# Mutating a minibinder against the bacterial UPF0225 protein N792_12805

The site on the bacterial UPF0225 protein N792_12805 posed a mixed chemical problem. Aromatic and aliphatic side chains from its helices and strands lay alongside acidic and basic ones, so a 64-residue minibinder had to cover greasy surface without stranding charged groups away from water. All structures and binding outcomes here were computed, and none was measured.

Target sequence: MPQACPCNPSIAYAACCQPLHEGRFAAASAEALMRSRYSAYVLGLRDYLLATWHPDTRPAALDLDDSPDLRWLGLDVKRHADAGDGSAVVEFVARYKVGSTPAVRLHEVSRFARVDGRWYYLDGEFPV

Starting binder: QEEEEEYEEDEDEGWGGDEYYSPEYNRMINRMMRQMRKAGYKNYSAMQLAIIIYKLMLLLKAAQ

Here is the predicted structure of the unmutated complex.
């Protein structure tokens, strides 16, 4: 049975983020990279997250947890804009919950940079 | 009260509406994330901050 991709329940993982996670292809856009990074958080793919973080902003270590109490509930990409100069932004909402606590909406405008043909995550801001 | 007319916040009915949602809880968590970014976690994604906050809450509970 094909597994749905975490970033989009309408697409199989094998046809969406899995090729990027396996290193077969680089993300073709900042949006594709952002979606693949969301899926990597859901699947606990620490090395992928570090490898796609821009070296200038990459944290020294990521503390990922496989705790069953934290569940990602989905991703909604609101907009993406490629400036054409190797920079781009992606605005999204991700949702999660922990156990029986209320769901939380994470709303971020993420910045991305392309270096040598590959997109990297820089950082994010909360929308105003 | 004339509530949040002119707010940018999403109405939520189009996505994830089956899960219990508390605007107060959501604002509390997001305030913590804003404070963490100002305190030197600016380069962390919101998803990483969510995990860090969850783990901090577990540690505090275990220490009681």
């Amino acid at each position: 049975m094909p597994q749905a991709c975490p970033c989009n329940p309408s697409i199989a993982y094998a046809a969406c983020c899995q090729p990027l996670h396996e290193g077969r292809f680089a993300a073709a856009s900042a949006e594709a990279l952002m979606r693949s990074r969301y899926s990597a958080y859901v699947l606990g793919l620490r090395d992928y997250l570090l490898a796609t973080w821009h070296p200038d902003t990459r944290p020294a270590a990521l503390d990922l947890d496989d705790s069953p109490d934290l569940r990602w509930l989905g991703l909604d990409v609101k907009r993406h804009a490629d400036a054409g100069d190797g920079s781009a932004v992606v605005e999204f909402v991700a949702r999660y919950k922990v156990g029986s606590t209320p769901a939380v909406r994470l709303h971020e405008v993420s910045r991305f940079a392309r270096v040598d043909g590959r997109w990297y995550y820089l950082d994010g801001e909360f929308p105003v | 009260q004339e509530e949040e007319e002119e707010y940018e916040e999403d109405e939520d009915e189009g996505w994830g509406g089956d899960e219990y949602y508390s605007p107060e809880y959501n604002r509390m968590i997001n305030r913590m994330m804003r404070q963490m970014r100002k305190a030197g976690y600016k380069n962390y994604s919101a998803m990483q901050l969510a995990i860090i906050i969850y783990k901090l809450m577990l540690l505090l509970k275990a220490a009681q």

Each design was made from the running best and compared with it, beginning with the starting binder. All mutations were in the binder.

## Tyrosine 20 to valine, arginine 37 to tyrosine, alanine 50 to tryptophan

Predicted affinity fell sharply, and the mutations were dropped. Originally, loop residue Tyr20 lay against target Pro102, Arg37 in the first helix paired with target Glu108, and Ala50 in the second touched target Tyr96. The mutant could not be placed reliably on the target. Tryptophan may have overfilled the alanine's space, but no single cause could be established.

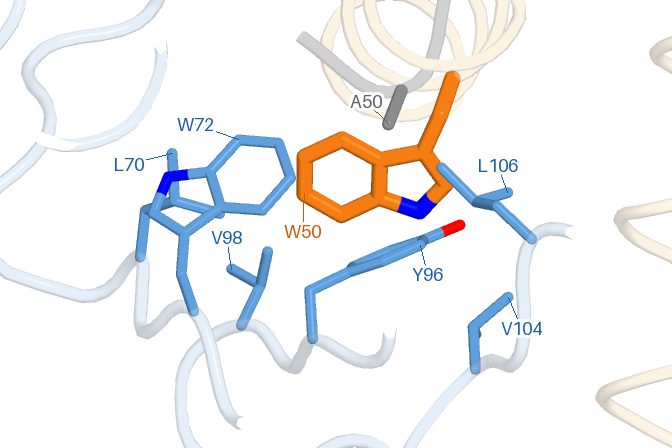
Alanine 50 to tryptophan near target Trp72, Tyr96 and Leu106, with the old side chain gray, the new one orange and target residues blue. In every panel, a dashed line is a polar contact in that particular model; a bond that most other predictions lack is treated as absent in the text.

## Tryptophan 15 to asparagine, glycine 16 to lysine, methionine 47 to phenylalanine

This design ranked about level with the start and was not kept. In the second helix, Phe47 retained methionine's contacts with target Tyr38, Tyr41, Trp72 and Phe92, adding target Met34 and Ala94. That aromatic pocket apparently had room for a ring. Loop residues Asn15 and Lys16 found no lasting partners, whereas Trp15 had covered target Gly74, Leu75 and Arg95.

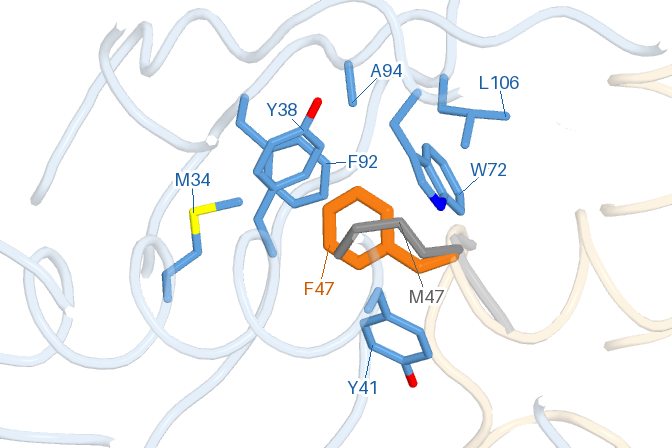
Methionine 47 to phenylalanine among target Tyr38, Tyr41, Trp72 and Phe92.

## Aspartate 12 to alanine, tryptophan 15 to tyrosine, tyrosine 20 to glutamate

These loop mutations were predicted to be harmless, but were not adopted. Ala12 gave up a salt bridge to target Arg105, and Tyr15 only grazed the surface. Glu20 left target Pro102 but kept the backbone hydrogen bond to target Ala103, which required no particular side chain. The lost contacts were probably peripheral.

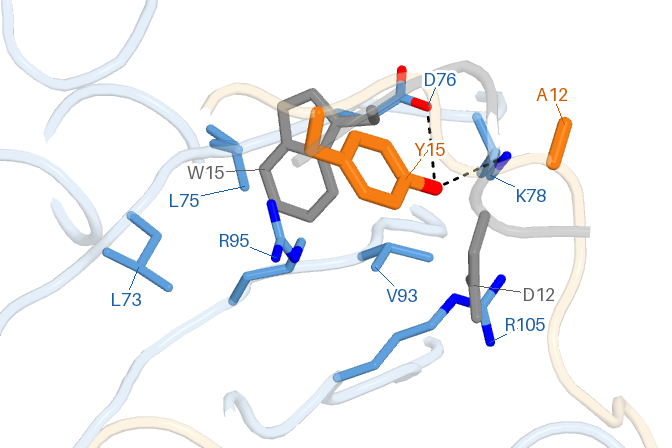
Tryptophan 15 to tyrosine and aspartate 12 to alanine near target Leu75, Arg95 and Arg105.

## Tryptophan 15 to methionine, arginine 37 to serine, isoleucine 51 to leucine

The modelled interaction was essentially unchanged, so the start remained the running best. Met15 disengaged, and short Ser37 touched target Phe126 without reaching target Glu108, suggesting that the salt bridge was dispensable. In the second helix, Leu51 stayed on target Tyr41 while trading target Trp72 for Leu70.

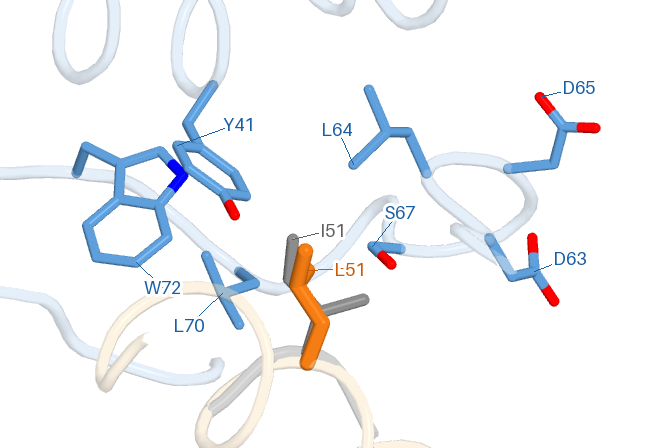
Isoleucine 51 to leucine beside target Tyr41, Leu70 and Trp72.

## Alanine 46 to valine

This mutation was computed to be favorable and entered the running best. At the start of the second helix, Ala46 had packed against target Leu106 and Glu108 and made a backbone hydrogen bond to the latter. Valine kept all of that and also reached target Phe92 and Phe126. Its extra methyl groups plausibly filled a small hydrophobic gap.

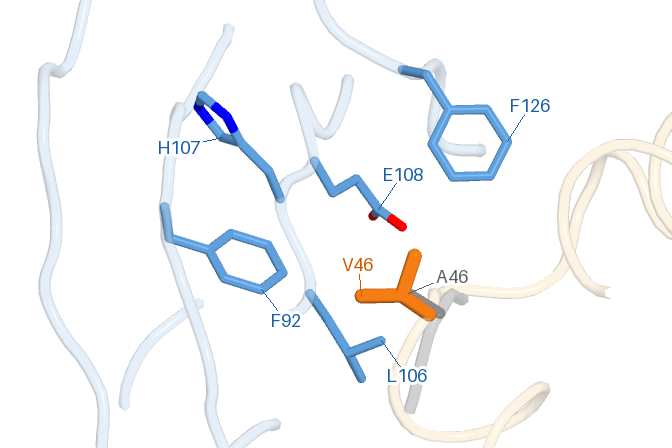
Alanine 46 to valine among target Phe92, Leu106, Glu108 and Phe126.

## Asparagine 43 to histidine

Predicted affinity held steady, and asparagine stayed. In the loop between the helices, histidine exchanged hydrogen bonds to target Trp53 and Thr57 for one to target Asp123, still resting on Thr57. It looked like an even trade of polar partners.

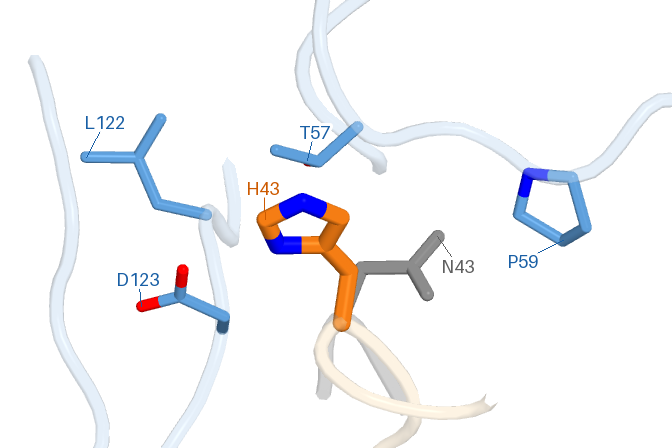
Asparagine 43 to histidine near target Thr57 and Asp123.

## Glutamate 5 to aspartate

The ranking hardly moved, and the mutation was left behind. Near the binder's amino terminus, neither acid engaged the target consistently, and shortening the side chain preserved its charge.

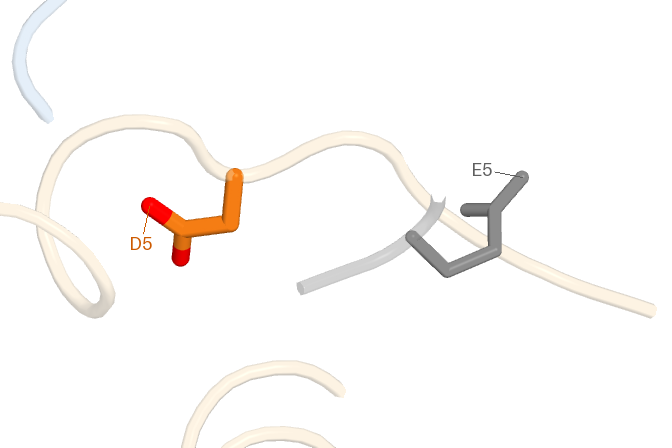
Glutamate 5 to aspartate, with the old binder laid onto the new pose and no target residue close enough to draw.

## Serine 22 to asparagine, arginine 37 to lysine, serine 45 to proline

The modelled interaction got stronger, and all three mutations were carried forward. Asn22 touched target Pro102 as serine had. Lys37 preserved the salt bridge to target Glu108 and hydrogen-bonded to the backbone of target Gly124. Just before the second helix, Pro45 replaced hydrogen bonds to target Tyr41 and Tyr121 with packing against both and against target Trp53. A rigid, nonpolar ring may have suited these aromatics, though its contribution was not isolated.

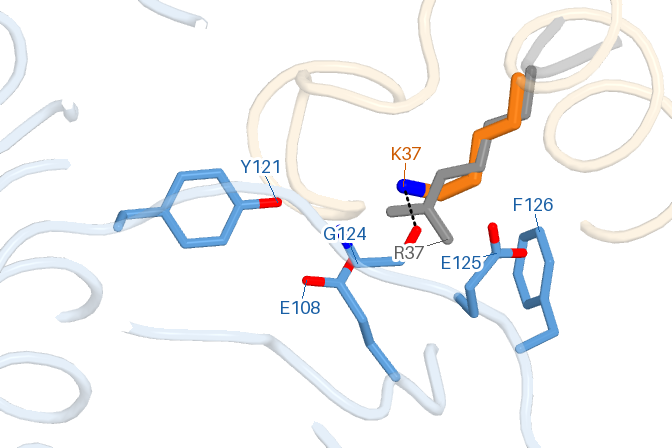
Arginine 37 to lysine beside target Glu108, Gly124 and Phe126.

## Glutamate 9 to tyrosine, arginine 34 to methionine, valine 46 to methionine

This combination was predicted to be very harmful and was discarded. Position 9 remained uninvolved, and position 34 in the first helix still met target Phe126. Met46 lost valine's contact with target Phe92 and its backbone bond to target Glu108, extending toward target Gly124 and Glu125. The binder shifted, breaking Lys37's salt bridge and binder Lys42's backbone bond to target Gly124. Methionine may have been too long for position 46.

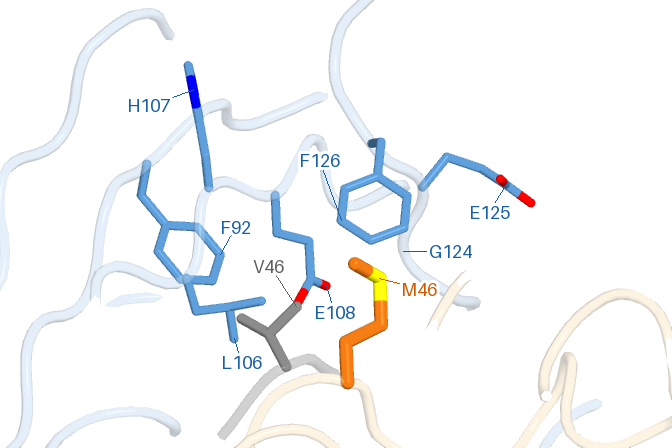
Valine 46 to methionine among target Phe92, Glu108, Glu125 and Phe126.

## Asparagine 43 to alanine

This mutation was computed to be neutral and was not retained. Alanine lost the hydrogen bond to target Thr57 but kept the packing there and the backbone bond to target Trp53. Together with the histidine result, this suggested that the amide mattered little.

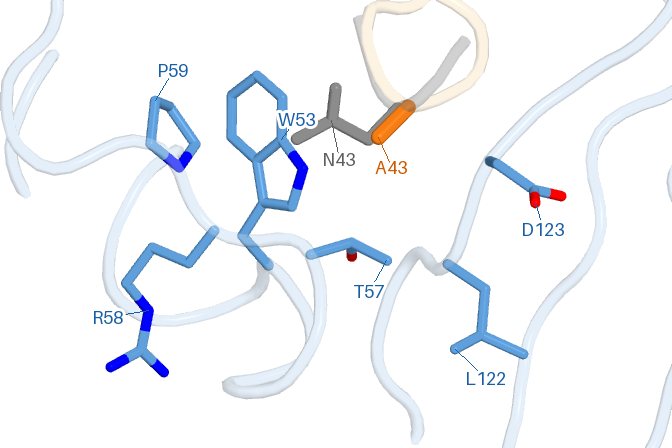
Asparagine 43 to alanine near target Trp53 and Thr57.

## Tyrosine 21 to phenylalanine, isoleucine 29 to methionine, arginine 34 to lysine

Predicted affinity dropped steeply, leaving the running best in place. Loop position 21 still met target Arg105, while first-helix positions 29 and 34 still met target Val104 and Phe126, respectively. Elsewhere, binder Lys37 lost its salt bridge, and binder Lys42 lost contacts with target Asp123 and Gly124. The mutated residues' own contacts did not explain the drop.

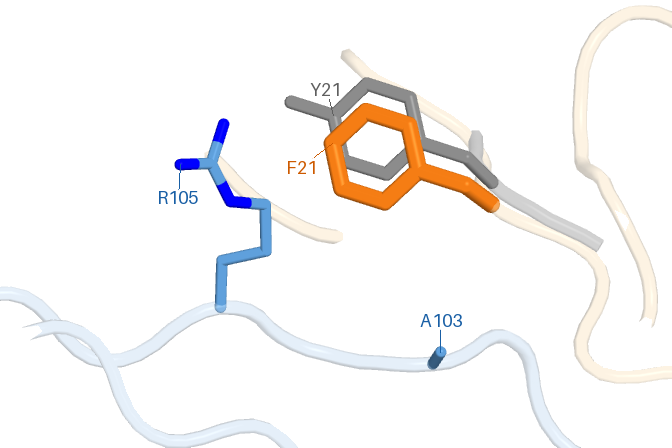
Tyrosine 21 to phenylalanine beside target Ala103 and Arg105.

## Glycine 14 to histidine, tyrosine 21 to threonine, lysine 37 to tyrosine

The design ranked much like the running best and did not replace it. His14, like glycine, had no regular partner, and Thr21 left target Arg105. Tyr37 surrendered the salt bridge to target Glu108 but lay along target Gly124, Glu125 and Phe126. Its tolerance here made it a less likely sole cause of the first design's loss.

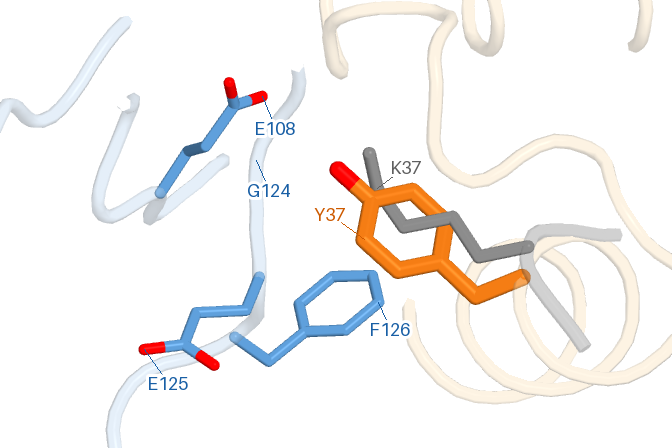
Lysine 37 to tyrosine near target Glu108, Gly124, Glu125 and Phe126.

## Tryptophan 15 to tyrosine, isoleucine 52 to methionine, tyrosine 54 to lysine

Predicted affinity rose, and this became the running best. Tyr15 merely brushed target Arg95, and second-helix position 52 stayed off the interface. Nearby, Lys54 kept tyrosine's packing on target Leu70 and Val98, while adding salt bridges to target Asp65 and Asp69 and a hydrogen bond to target Ser67. A hydrocarbon stem with a positive tip seemed well matched to this greasy, acid-rimmed patch, although lysine was not tested alone.

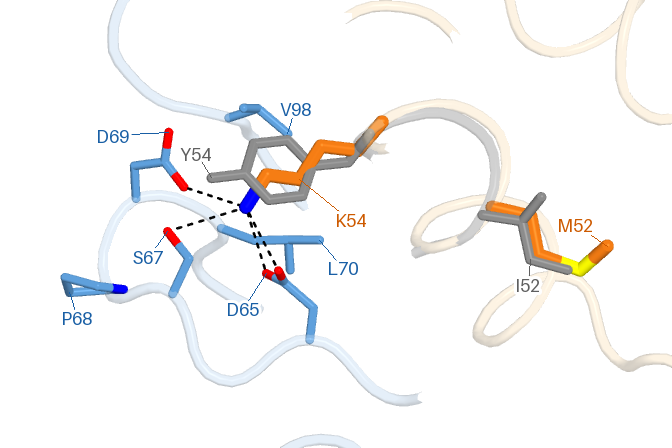
Tyrosine 54 to lysine and isoleucine 52 to methionine, with target Asp65, Ser67, Asp69, Leu70 and Val98.

## Aspartate 10 to glutamine

The change was predicted to be harmless and was not taken up. Asp10 had paired with target Arg105 in the starting complex, but that contact had since lapsed, and glutamine formed none.

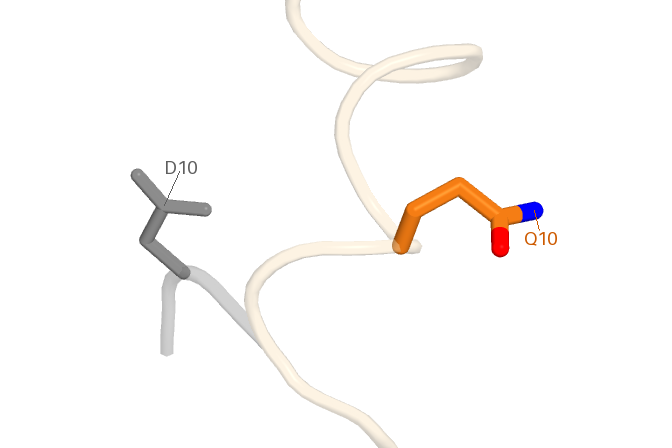
Aspartate 10 to glutamine, with the old binder laid onto the new pose and no target residue within drawing range.

## Glutamate 13 to leucine, asparagine 30 to phenylalanine, lysine 54 to tyrosine

The modelled interaction got much weaker, and the design was set aside. Loop residue Leu13 only skimmed target Arg95. In the first helix, Phe30 packed against target Arg105, Leu106 and Phe126 but could not supply asparagine's hydrogen bond to the Arg105 backbone. Restoring Tyr54 removed the salt bridges to target Asp65 and Asp69, and binder Lys37 also lost its bridge. Any of these polar losses could have contributed.

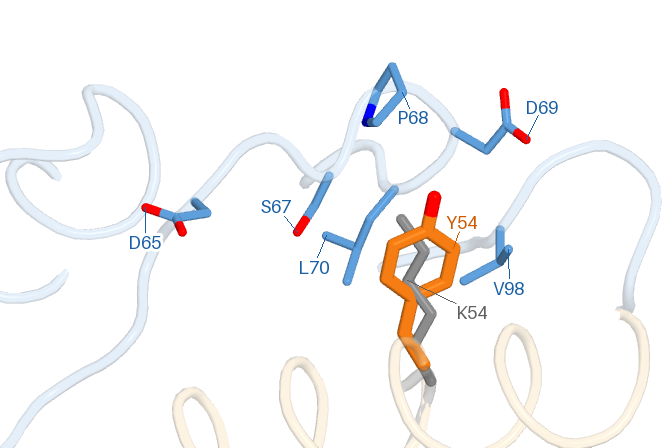
Lysine 54 to tyrosine near target Asp65, Asp69, Leu70 and Val98.

## Aspartate 10 to asparagine, tyrosine 21 to arginine, tyrosine 25 to histidine

Predicted affinity was about the same, so the running best stood. Asn10 and Arg21 made no persistent contact, where their predecessors had made little or none. In the first helix, His25 kept target Pro102 but lost target Thr101 and Val104, suggesting that this edge tolerated a smaller ring.

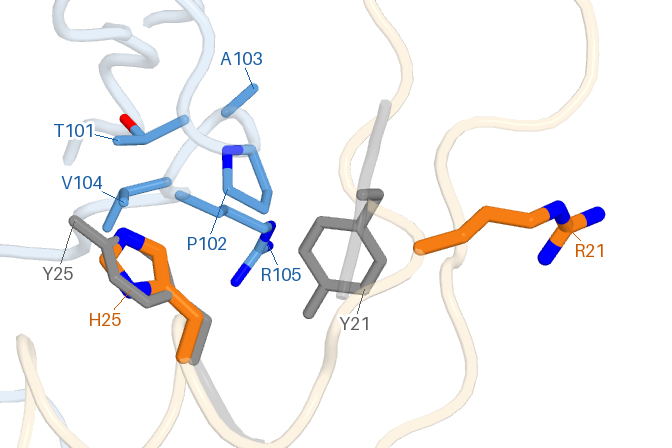
Tyrosine 25 to histidine and tyrosine 21 to arginine near target Thr101, Pro102, Val104 and Arg105.

## Glycine 14 to glutamate

This mutation was computed to make little difference, and glycine remained. Glutamate lost the loop's backbone hydrogen bond to target Arg95 and formed no salt bridge in exchange, so that bond was probably minor.

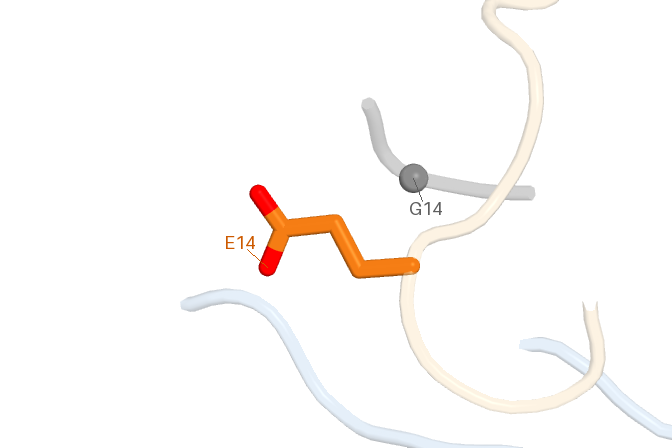
Glycine 14 to glutamate, with the old binder laid onto the new pose and no target residue near enough to show.

## Asparagine 26 to alanine, isoleucine 29 to phenylalanine, isoleucine 51 to leucine

This design ranked far lower and was rejected. Ala26 lost its first-helix hydrogen bond to the target Arg105 backbone, and binder Asn30 lost its own too. Phe29 spread from target Val104 onto Tyr96 and Leu106, while Leu51 added target Leu70. Since Leu51 had been tolerated earlier, disturbance of the first helix seemed the likelier cause, with extra packing apparently unable to replace the hydrogen bonds.

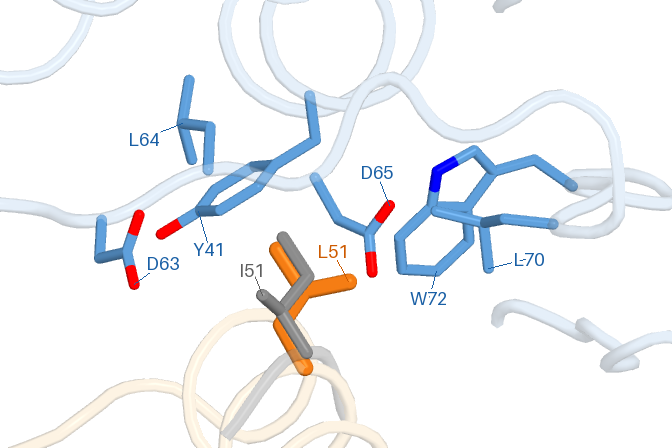
Isoleucine 51 to leucine among target Tyr41, Leu64, Asp65 and Leu70.

## What the predictions favored at this site

The best design overall carried Tyr15, Asn22, Lys37, Pro45, Val46, Met52 and Lys54, and its predicted affinity was far above that of the start.

Final binder: QEEEEEYEEDEDEGYGGDEYYNPEYNRMINRMMRQMKKAGYKNYPVMQLAIMIKKLMLLLKAAQ

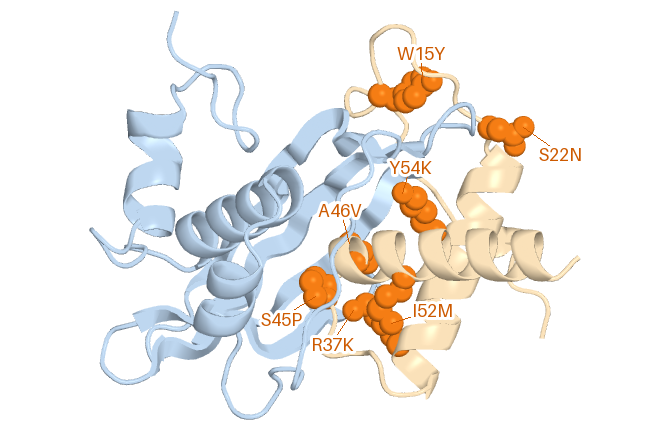
The final complex, with the target pale blue, the binder pale orange and side chains differing from the start as orange spheres.

The predictions favored a closely fitted nonpolar core. Valine at binder position 46, between target Phe92, Leu106 and Phe126, was the only gain traced to one mutation. Pro45 and methionine or phenylalanine at 47 suited the target's aromatic cluster around Tyr41, with isoleucine at 51 alongside. Around that core, the better designs had lysine at 54 facing target Asp65 and Asp69, and asparagines at 26 and 30 bonding to the target Arg105 backbone.

Binder positions 37 and 43 and the sampled early loop positions accepted varied side chains. The changes to avoid, on these predictions, were tryptophan at 50, methionine at 46, removal of either asparagine anchor, and replacement of Ile29 or Arg34. Each appeared only alongside other mutations, so each remained a suspect rather than a demonstrated cause.